Editing a minibinder against a Thalassospira META domain protein

The target is a META domain-containing protein from Thalassospira, possibly a single domain of it, and the binder is a helical miniprotein of 94 residues.

Target sequence: MHTTKPIMFSAVAMTGALLLSACNTTGQMNTADDWKNVTGKDWHLTMLSDGGQTFTFRPTSPMQPSAVFSEDGKVNGSSGCNSYFGTYDQDGNQLTFSPLGATRKMCLNGAMAIEAAFNSATTQVTHWKLGNNQLVLIDRDGKTIMTFTTKAL

Starting binder: GHHGGHSKFTKEHEKFKARFQKAQEKLQKLVEKSKNEEEAYKLFNKFLKKFDKDPDFNKYIKDVGDGMSKEETFKMLAAQFKEFLEDVMEAKKQ

In silico complex, binder last:
């Protein structure tokens, strides 16, 4: 049992006794969407769509993008070739990225294409959800634009 | 890691980057026509040898290469090339 059980934040349980009581189906209170289950993990991109093109990635690809979301609001990882870093703002199910800084290594064109698509996709993200060890990032139209998995060995 | 976000990116870097991208387009077309992996790697090694002596490439690596040596850069490029070649060979099985 974790010490980080957010549902133990009793205020929600008490003030919502009438609203939520759930039962449970309180299953509508989905702990899979708790941001603390996203932070600190190394997320590996499995699908990327930037509106025109969709990429999928082999698990061993050296060009697979990644993301680590730190609790302090920083994000970093690989965009395919270069490393990137910046900040994010998360509030409930909303998620936005600041403009990201990046290294400028010389890369082959395929890796640069992935990087361009990754960078474009991050500017479109407005929401997130989490389920089944999959982090899903979503644009303002409800379209899934990136999916990540963490590697549980 | 090194975070090279504060090095100036000049017009000369941009011109070289464009020339490098165009040289890759030529390499990719040749690799797509190659008979096997051995021939493809010979083409890739020739491409690397061309840029190993190129003063604009060496200046790019020095100025904006994020602290990576040329050897580290070539290893990274080789890993990316291997992925590309796997895709090419997979497509030829169709």
């Amino acid at each position: 049992m974790h010490t980080t059980k957010p549902i133990m934040f009793s205020a929600v349980a008490m003030t919502g006794a009438l609203l939520l009581s759930a039962c449970n189906t309180t299953g509508q209170m989905n702990t899979a969407d708790d941001w603390k289950n996203v932070t600190g993990k190394d997320w590996h991109l499995t699908m990327l769509s930037d509106g025109g093109q969709t990429f999928t990635f082999r698990p061993t690809s050296p060009m697979q993008p990644s993301a680590v979301f730190s609790e302090d609001g920083k994000v970093n990882g690989s965009s395919g070739c270069n490393s990137y870093f910046g900040t994010y703002d998360q509030d409930g199910n909303q998620l936005t990225f600041s403009p990201l800084g990046a290294t400028r290594k010389m890369c082959l064109n395929g890796a640069m294409a992935i990087e361009a698509a990754f960078n474009s996709a991050t500017t479109q993200v407005t929401h997130w959800k989490l389920g089944n060890n999959q982090l899903v990032l979503i644009d303002r139209d409800g379209k899934t634009i990136m999916t990540f998995t963490t590697k549980a060995l | 890691g090194h975070h090279g976000g504060h090095s100036k990116f000049t017009k000369e870097h941009e011109k070289f980057k464009a020339r490098f991208q165009k040289a890759q387009e030529k390499l990719q077309k040749l690799v797509e026509k190659s008979k096997n992996e051995e021939e493809a790697y010979k083409l890739f090694n020739k491409f690397l040898k061309k840029f190993d002596k190129d003063p604009d490439f060496n200046k790019y690596i020095k100025d904006v290469g994020d602290g990576m040596s040329k050897e580290e850069t070539f290893k990274m490029l080789a890993a990316q090339f291997k992925e590309f070649l796997e895709d090419v060979m997979e497509a030829k099985k169709q």

The site centers on the target's T103 to L108 loop and the helical residues N109, A111 and M112, with R58, S61, P62 and M63 alongside. All structures and outcomes here come from computation and not from experiment. Each step edits the template, meaning the best design so far, and is compared with it. Edits are carried forward only where stated.

Step 1. Introducing S7F is predicted to lower binding sharply. This binder loop position makes no steady target contact as serine or as phenylalanine, so the contacts do not explain the loss.

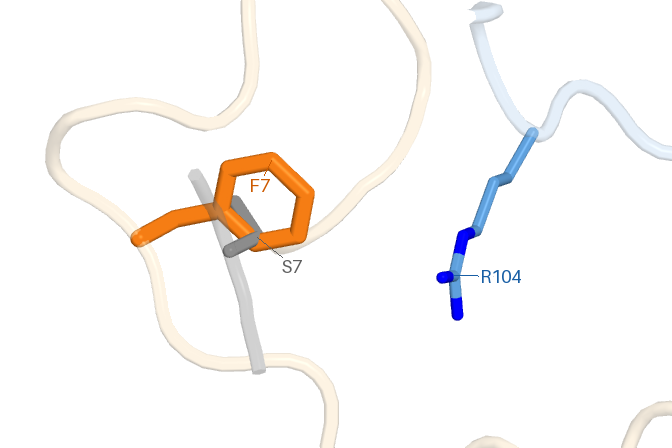
S7F near target R104, with the old side chain in gray, the new one in orange and the target in blue. Dashes in these pictures mark polar contacts in a single prediction; some don't hold up in repeat predictions, and the text doesn't count them.

Step 2. The computed outcome of S7W is a strongly destabilized complex. The serine has no lasting contact to lose, yet the variant cannot be placed reliably on the target. Large aromatics seem poorly tolerated here.

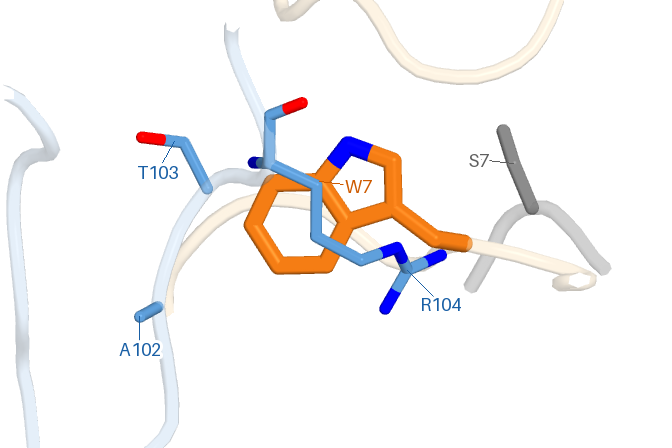
S7W overlaid on the template's pose, near target A102, T103 and R104.

Step 3. With Q21M installed, the design is expected to be a far inferior binder. Q21, in helix 1, hydrogen-bonds through its backbone to target N109. Methionine has the same backbone, so the loss of a dependable pose has no obvious cause.

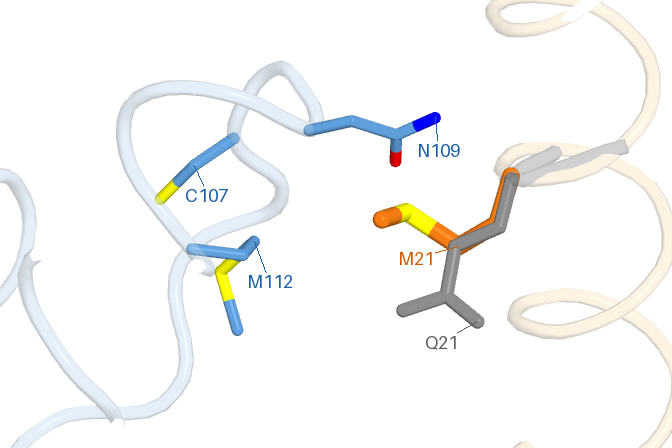
Q21M overlaid on the template's pose, with target C107, N109 and M112.

Step 4. For this binder, F20Y/Y60L/L77E greatly hinders predicted binding, and no clear pose emerges. In the template, F20 and Y60 rest against target M106, Y60 hydrogen-bonds to the target's R104 backbone, and L77 covers target C107 and L108. Removing a hydrogen-bonding group and putting charge against a nonpolar patch are both plausible costs.

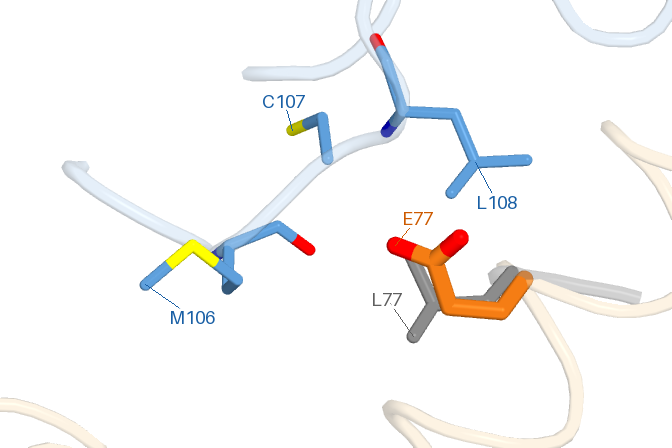
L77E overlaid on the template's pose, with target M106, C107 and L108.

Step 5. Introducing D66N should lower binding substantially, according to the model. The binder's loop residue D66 lies against target T103 and K105, while the variant has no trustworthy pose. Asparagine is similar in shape, which suggests that the negative charge matters, perhaps by complementing the lysine.

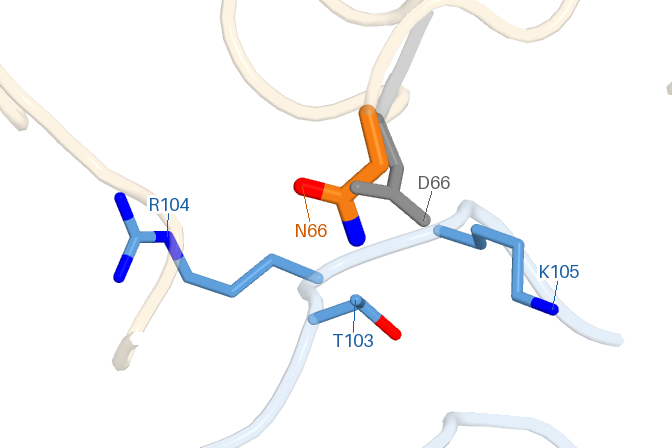
D66N overlaid on the template's pose, with target T103, R104 and K105.

Step 6. F57W leaves the modelled complex about as stable as before, and the template stays. Both rings only graze target M106 from helix 3, so the extra bulk apparently fits without adding anything.

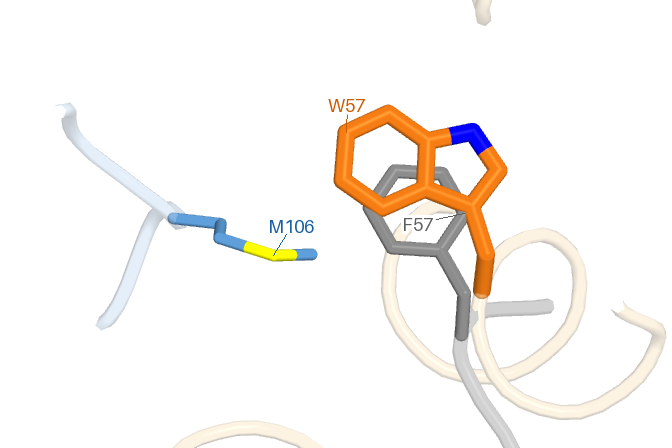
F57W beside target M106.

Step 7. With Q24L installed, predicted binding is far inferior, with no reliable pose. Q24, in helix 1, lies against target L108 and N109 and hydrogen-bonds to N109 and to the backbone at C107 and N109. Leucine cannot form those side-chain bonds, a likely reason for the drop.

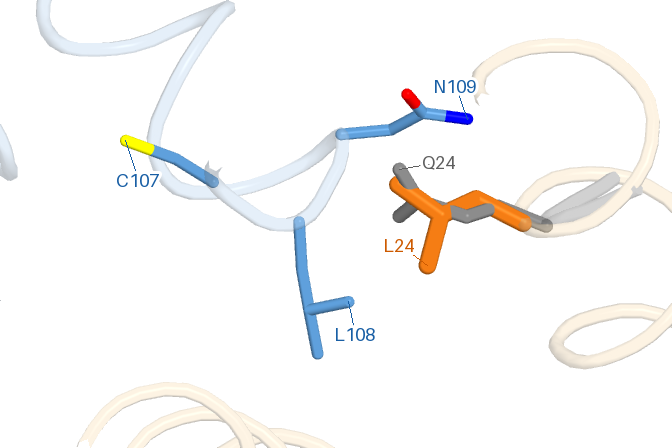
Q24L overlaid on the template's pose, with target C107, L108 and N109.

Step 8. Q24S helps predicted binding and becomes the template. Of the glutamine's hydrogen bonds, serine keeps only the one to the target's N109 backbone. Binder Q21 also loses its bond to N109, and binder M76 leaves target C81. In exchange, binder F47, F57 and V64 now meet target L108, M106 and R104, respectively. A shorter polar side chain may let the loop settle closer to these nonpolar residues.

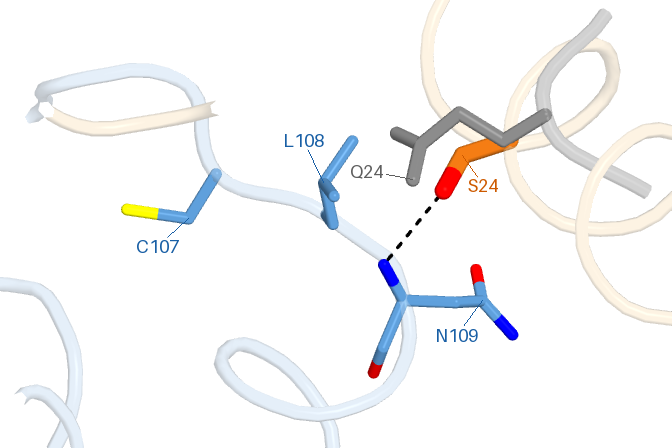
Q24S with target C107, L108 and N109.

Step 9. Introducing F9L/F20L/Y60F is expected to lower binding severely, and the placement becomes uncertain. The edits take binder rings away from target R104 and M106 and remove the hydroxyl that presumably bonds to the R104 backbone. Their separate costs are unknown.

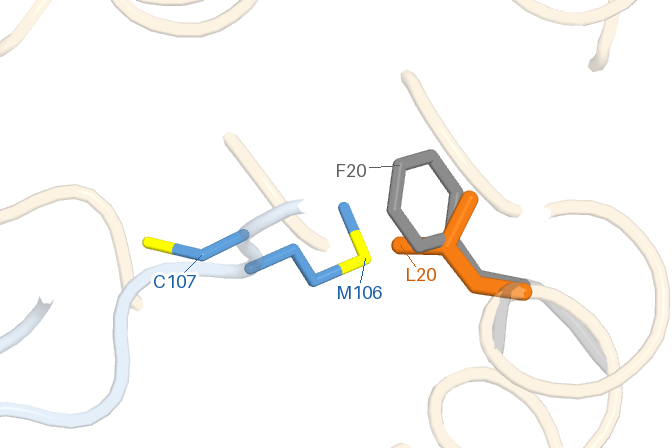
F20L overlaid on the template's pose, with target M106 and C107.

Step 10. The computed outcome of F44K is a greatly destabilized complex with no dependable pose. F44, in helix 2, only brushes target L108, so lost contact explains little. The ring may instead support the binder's own core, where lysine would fit badly.

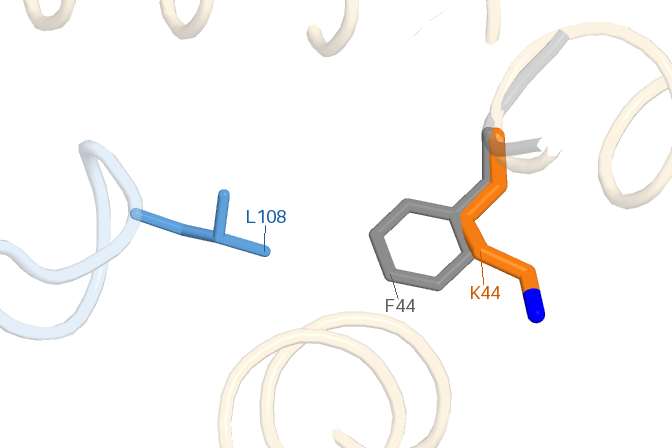
F44K overlaid on the template's pose, near target L108.

Step 11. With F9N/K17R/A79Q installed, the model gives a much inferior binder. Binder K17 hardly reaches target M112, whereas R17 contacts R104, M106 and M112, bonds to the R104 backbone and forms a salt bridge with E115. Binder E14 also pairs with R104. However, R17 brings like charge close to R104, positions 9 and 79 lose their hold on target R104 and P62, and binder F57, M76 and Q80 each lose a contact. The new polar bonds seem not to repay these costs.

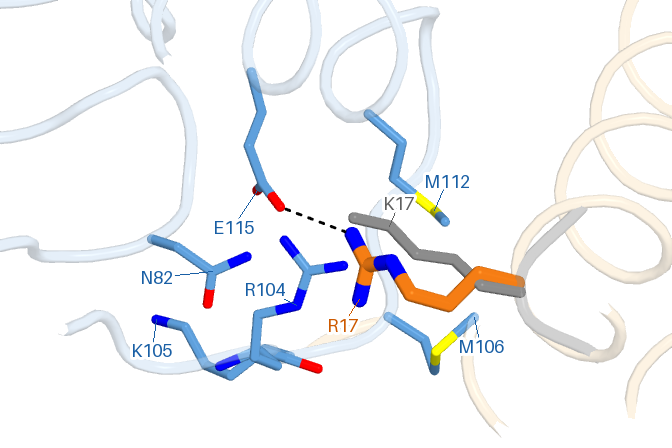
K17R with the old binder overlaid on the new pose, among target N82, R104, K105, M106, M112 and E115.

Step 12. For this binder, K17P/F44H/D66T heavily hinders predicted binding and leaves the pose unresolved. In the template, K17 and F44 are marginal contacts and D66 touches target T103. Proline may disrupt helix 1, histidine may weaken the core, and threonine removes the charge at 66.

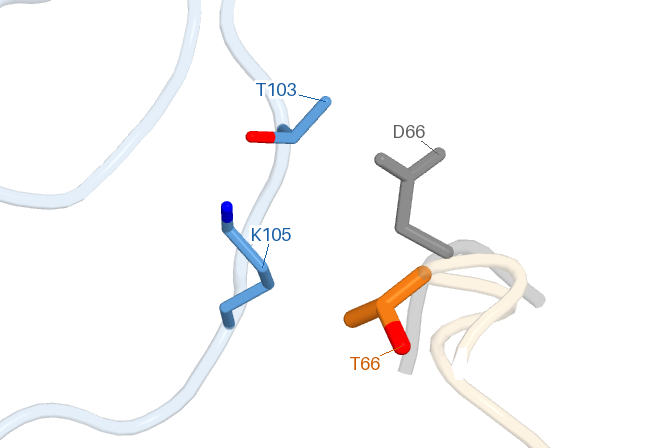
D66T overlaid on the template's pose, with target T103 and K105.

Step 13. Introducing K17Y/S24N/L77F is predicted to lower binding greatly, and the binder docks differently. Binder Y17 leaves target M112 for P62, M63, L108 and A111, and bonds to the G80 backbone. Binder N24 bonds to the target backbone at M106 instead of N109, while F77 trades C107 for M106. The larger side chains may not fit the earlier arrangement.

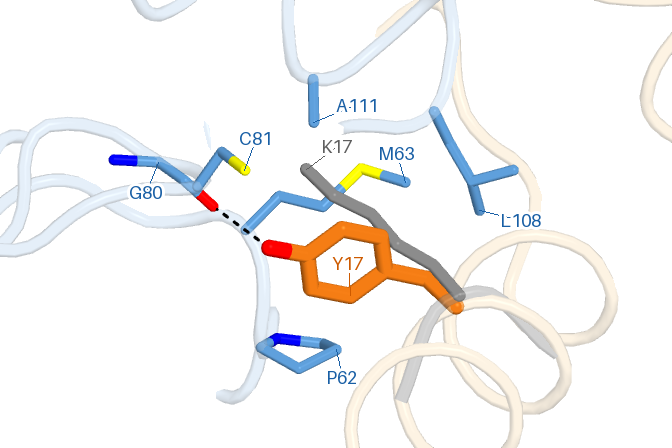
K17Y with the old binder overlaid on the new pose, among target P62, M63, G80, C81, L108 and A111.

Step 14. Q21M/E25I/V64F stabilizes the modelled complex and becomes the template. Binder Q21 only skims target N109 and M112, whereas M21 fits against both and against M106, as suits a flexible nonpolar chain among methionines. Binder I25 and F64 keep their predecessors' contacts with N109 and R104. Binder Q28 gains a hydrogen bond to N109, and binder E83 loses its salt bridge to R58. No single edit can be credited. Q21M fared badly alone in step 3, so its effect may depend on S24 or the accompanying edits.

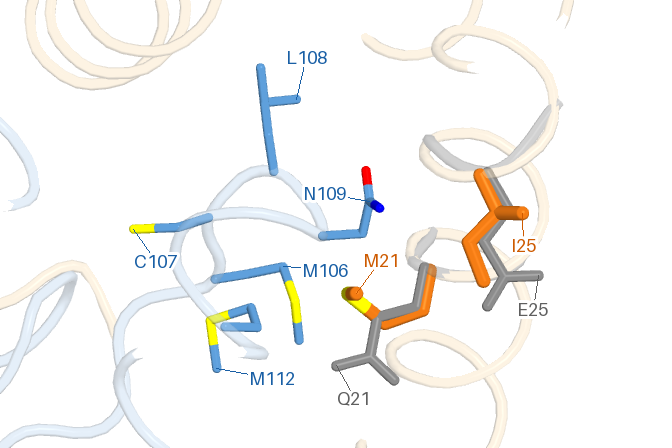
Q21M and E25I with the old binder overlaid on the new pose, beside target M106, C107, L108, N109 and M112.

Step 15. With S24D installed, the design is expected to be far inferior. Aspartate keeps the serine's contacts and adds a bond to the target's G110 backbone, but the pose shifts. Helix 1 gains contacts with target M112 and A113, while binder M21, I25 and Q28 all lose N109. That loss, or the cost of partly burying a charge, may outweigh the extra bond.

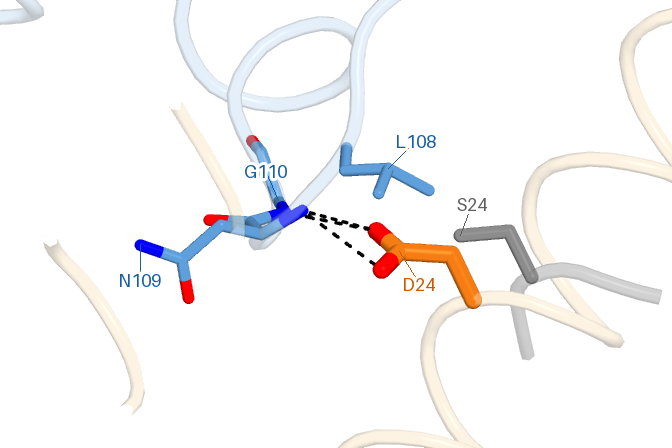
S24D with target L108, N109 and G110.

Step 16. S24A/L77F/E83R strongly hinders computed binding. Binder A24 loses target L108 and the bond to N109, while F77 adds contact with M106. Binder R83 gives up target S61, P62 and M63 and sits near R58, where repulsion is likely. The pose shifts, separating binder M21 and I25 from N109 and binder A79 from P62.

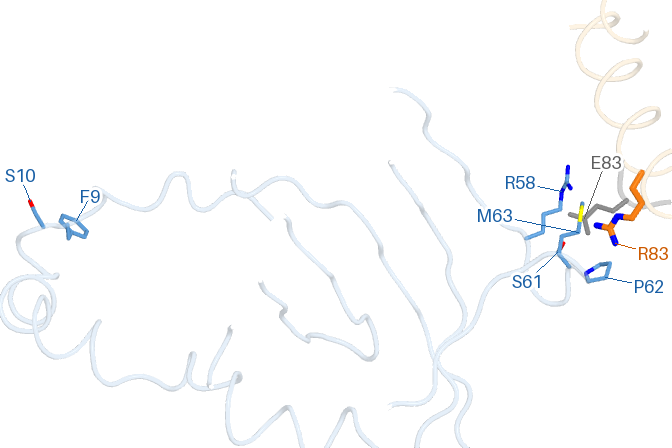
E83R with target F9, S10, R58, S61, P62 and M63.

Step 17. Introducing I25M/M76L/L77K is predicted to lower binding steeply, with no credible pose. In the template, I25 touches target N109, M76 spans K105 and C107, and L77 covers C107 and L108. Charge at 77 is again a suspect, although it is never tested alone.

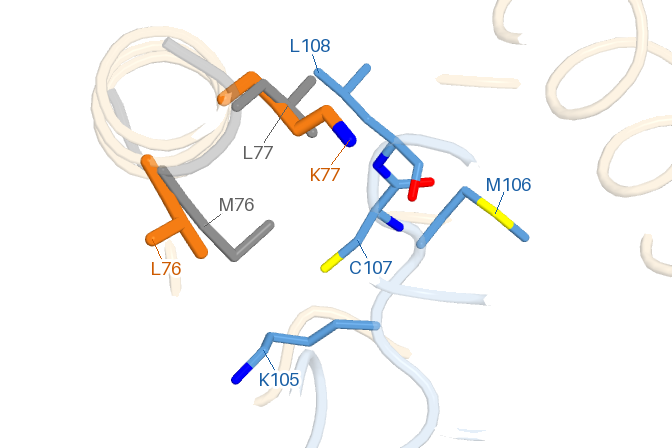
L77K and M76L overlaid on the template's pose, with target K105, M106, C107 and L108.

Step 18. The modelled outcome of Q80I/E83Y/D87E is a much less stable complex. In helix 4, I80 keeps target M63, L108 and A111 but loses C107 and the bond to the L108 backbone. Binder Y83 adds contact with R58 but drops the bond to S61, while E87 preserves the salt bridge to R58. Binder M76 and A79 also slip off C107 and P62. Nonpolar contact seems a poor substitute for the two hydrogen bonds.

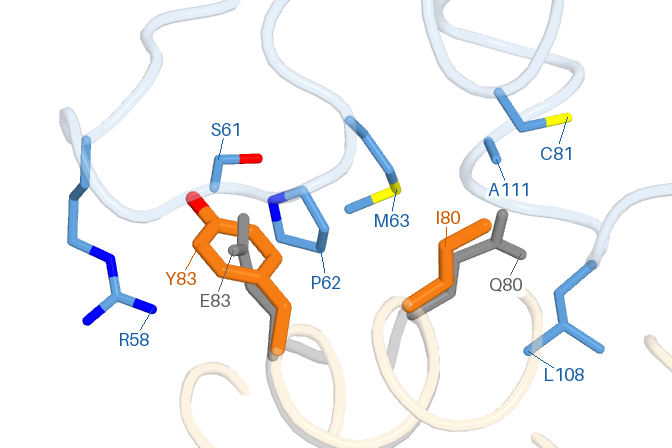
Q80I and E83Y with target R58, S61, P62, M63, C81, L108 and A111.

The best design is the template from step 14, carrying Q21M/Q24S/E25I/V64F. It is predicted to bind better than the starting design, with a confidently modelled interface.

Final binder: GHHGGHSKFTKEHEKFKARFMKASIKLQKLVEKSKNEEEAYKLFNKFLKKFDKDPDFNKYIKDFGDGMSKEETFKMLAAQFKEFLEDVMEAKKQ

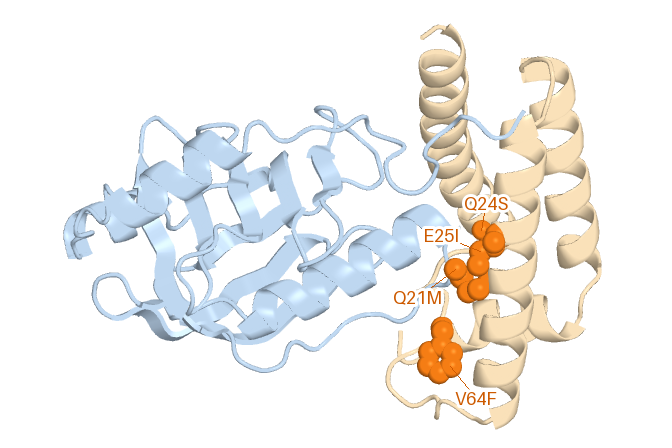
The final complex, with the target in pale blue, the binder in pale orange and the side chains changed from the start as orange spheres.

The predictions favor a binder that surrounds the target's R104 to L108 stretch with nonpolar side chains: aromatics at binder positions 9, 20, 47, 60 and 64, methionine at 21 and 76, and leucine at 77. Target N109 is best met by a small, neutral hydrogen-bonding serine at 24, accompanied by I25 and Q28. The favored polar anchors are binder Y60 and Q80 on the loop's backbone, E83 on target S61, and acidic residues at 66 and 87 near target K105 and R58. Many of these preferences rest on grouped edits or on contacts alone.

The predictions argue against large aromatics at binder position 7, leucine or aspartate at 24, lysine at 44 and loss of the charge at 66. More tentatively, they disfavor charge at 77 and positive residues facing target R58 or R104. Added contacts tend not to help when they cost the binder its existing hold on the loop and N109.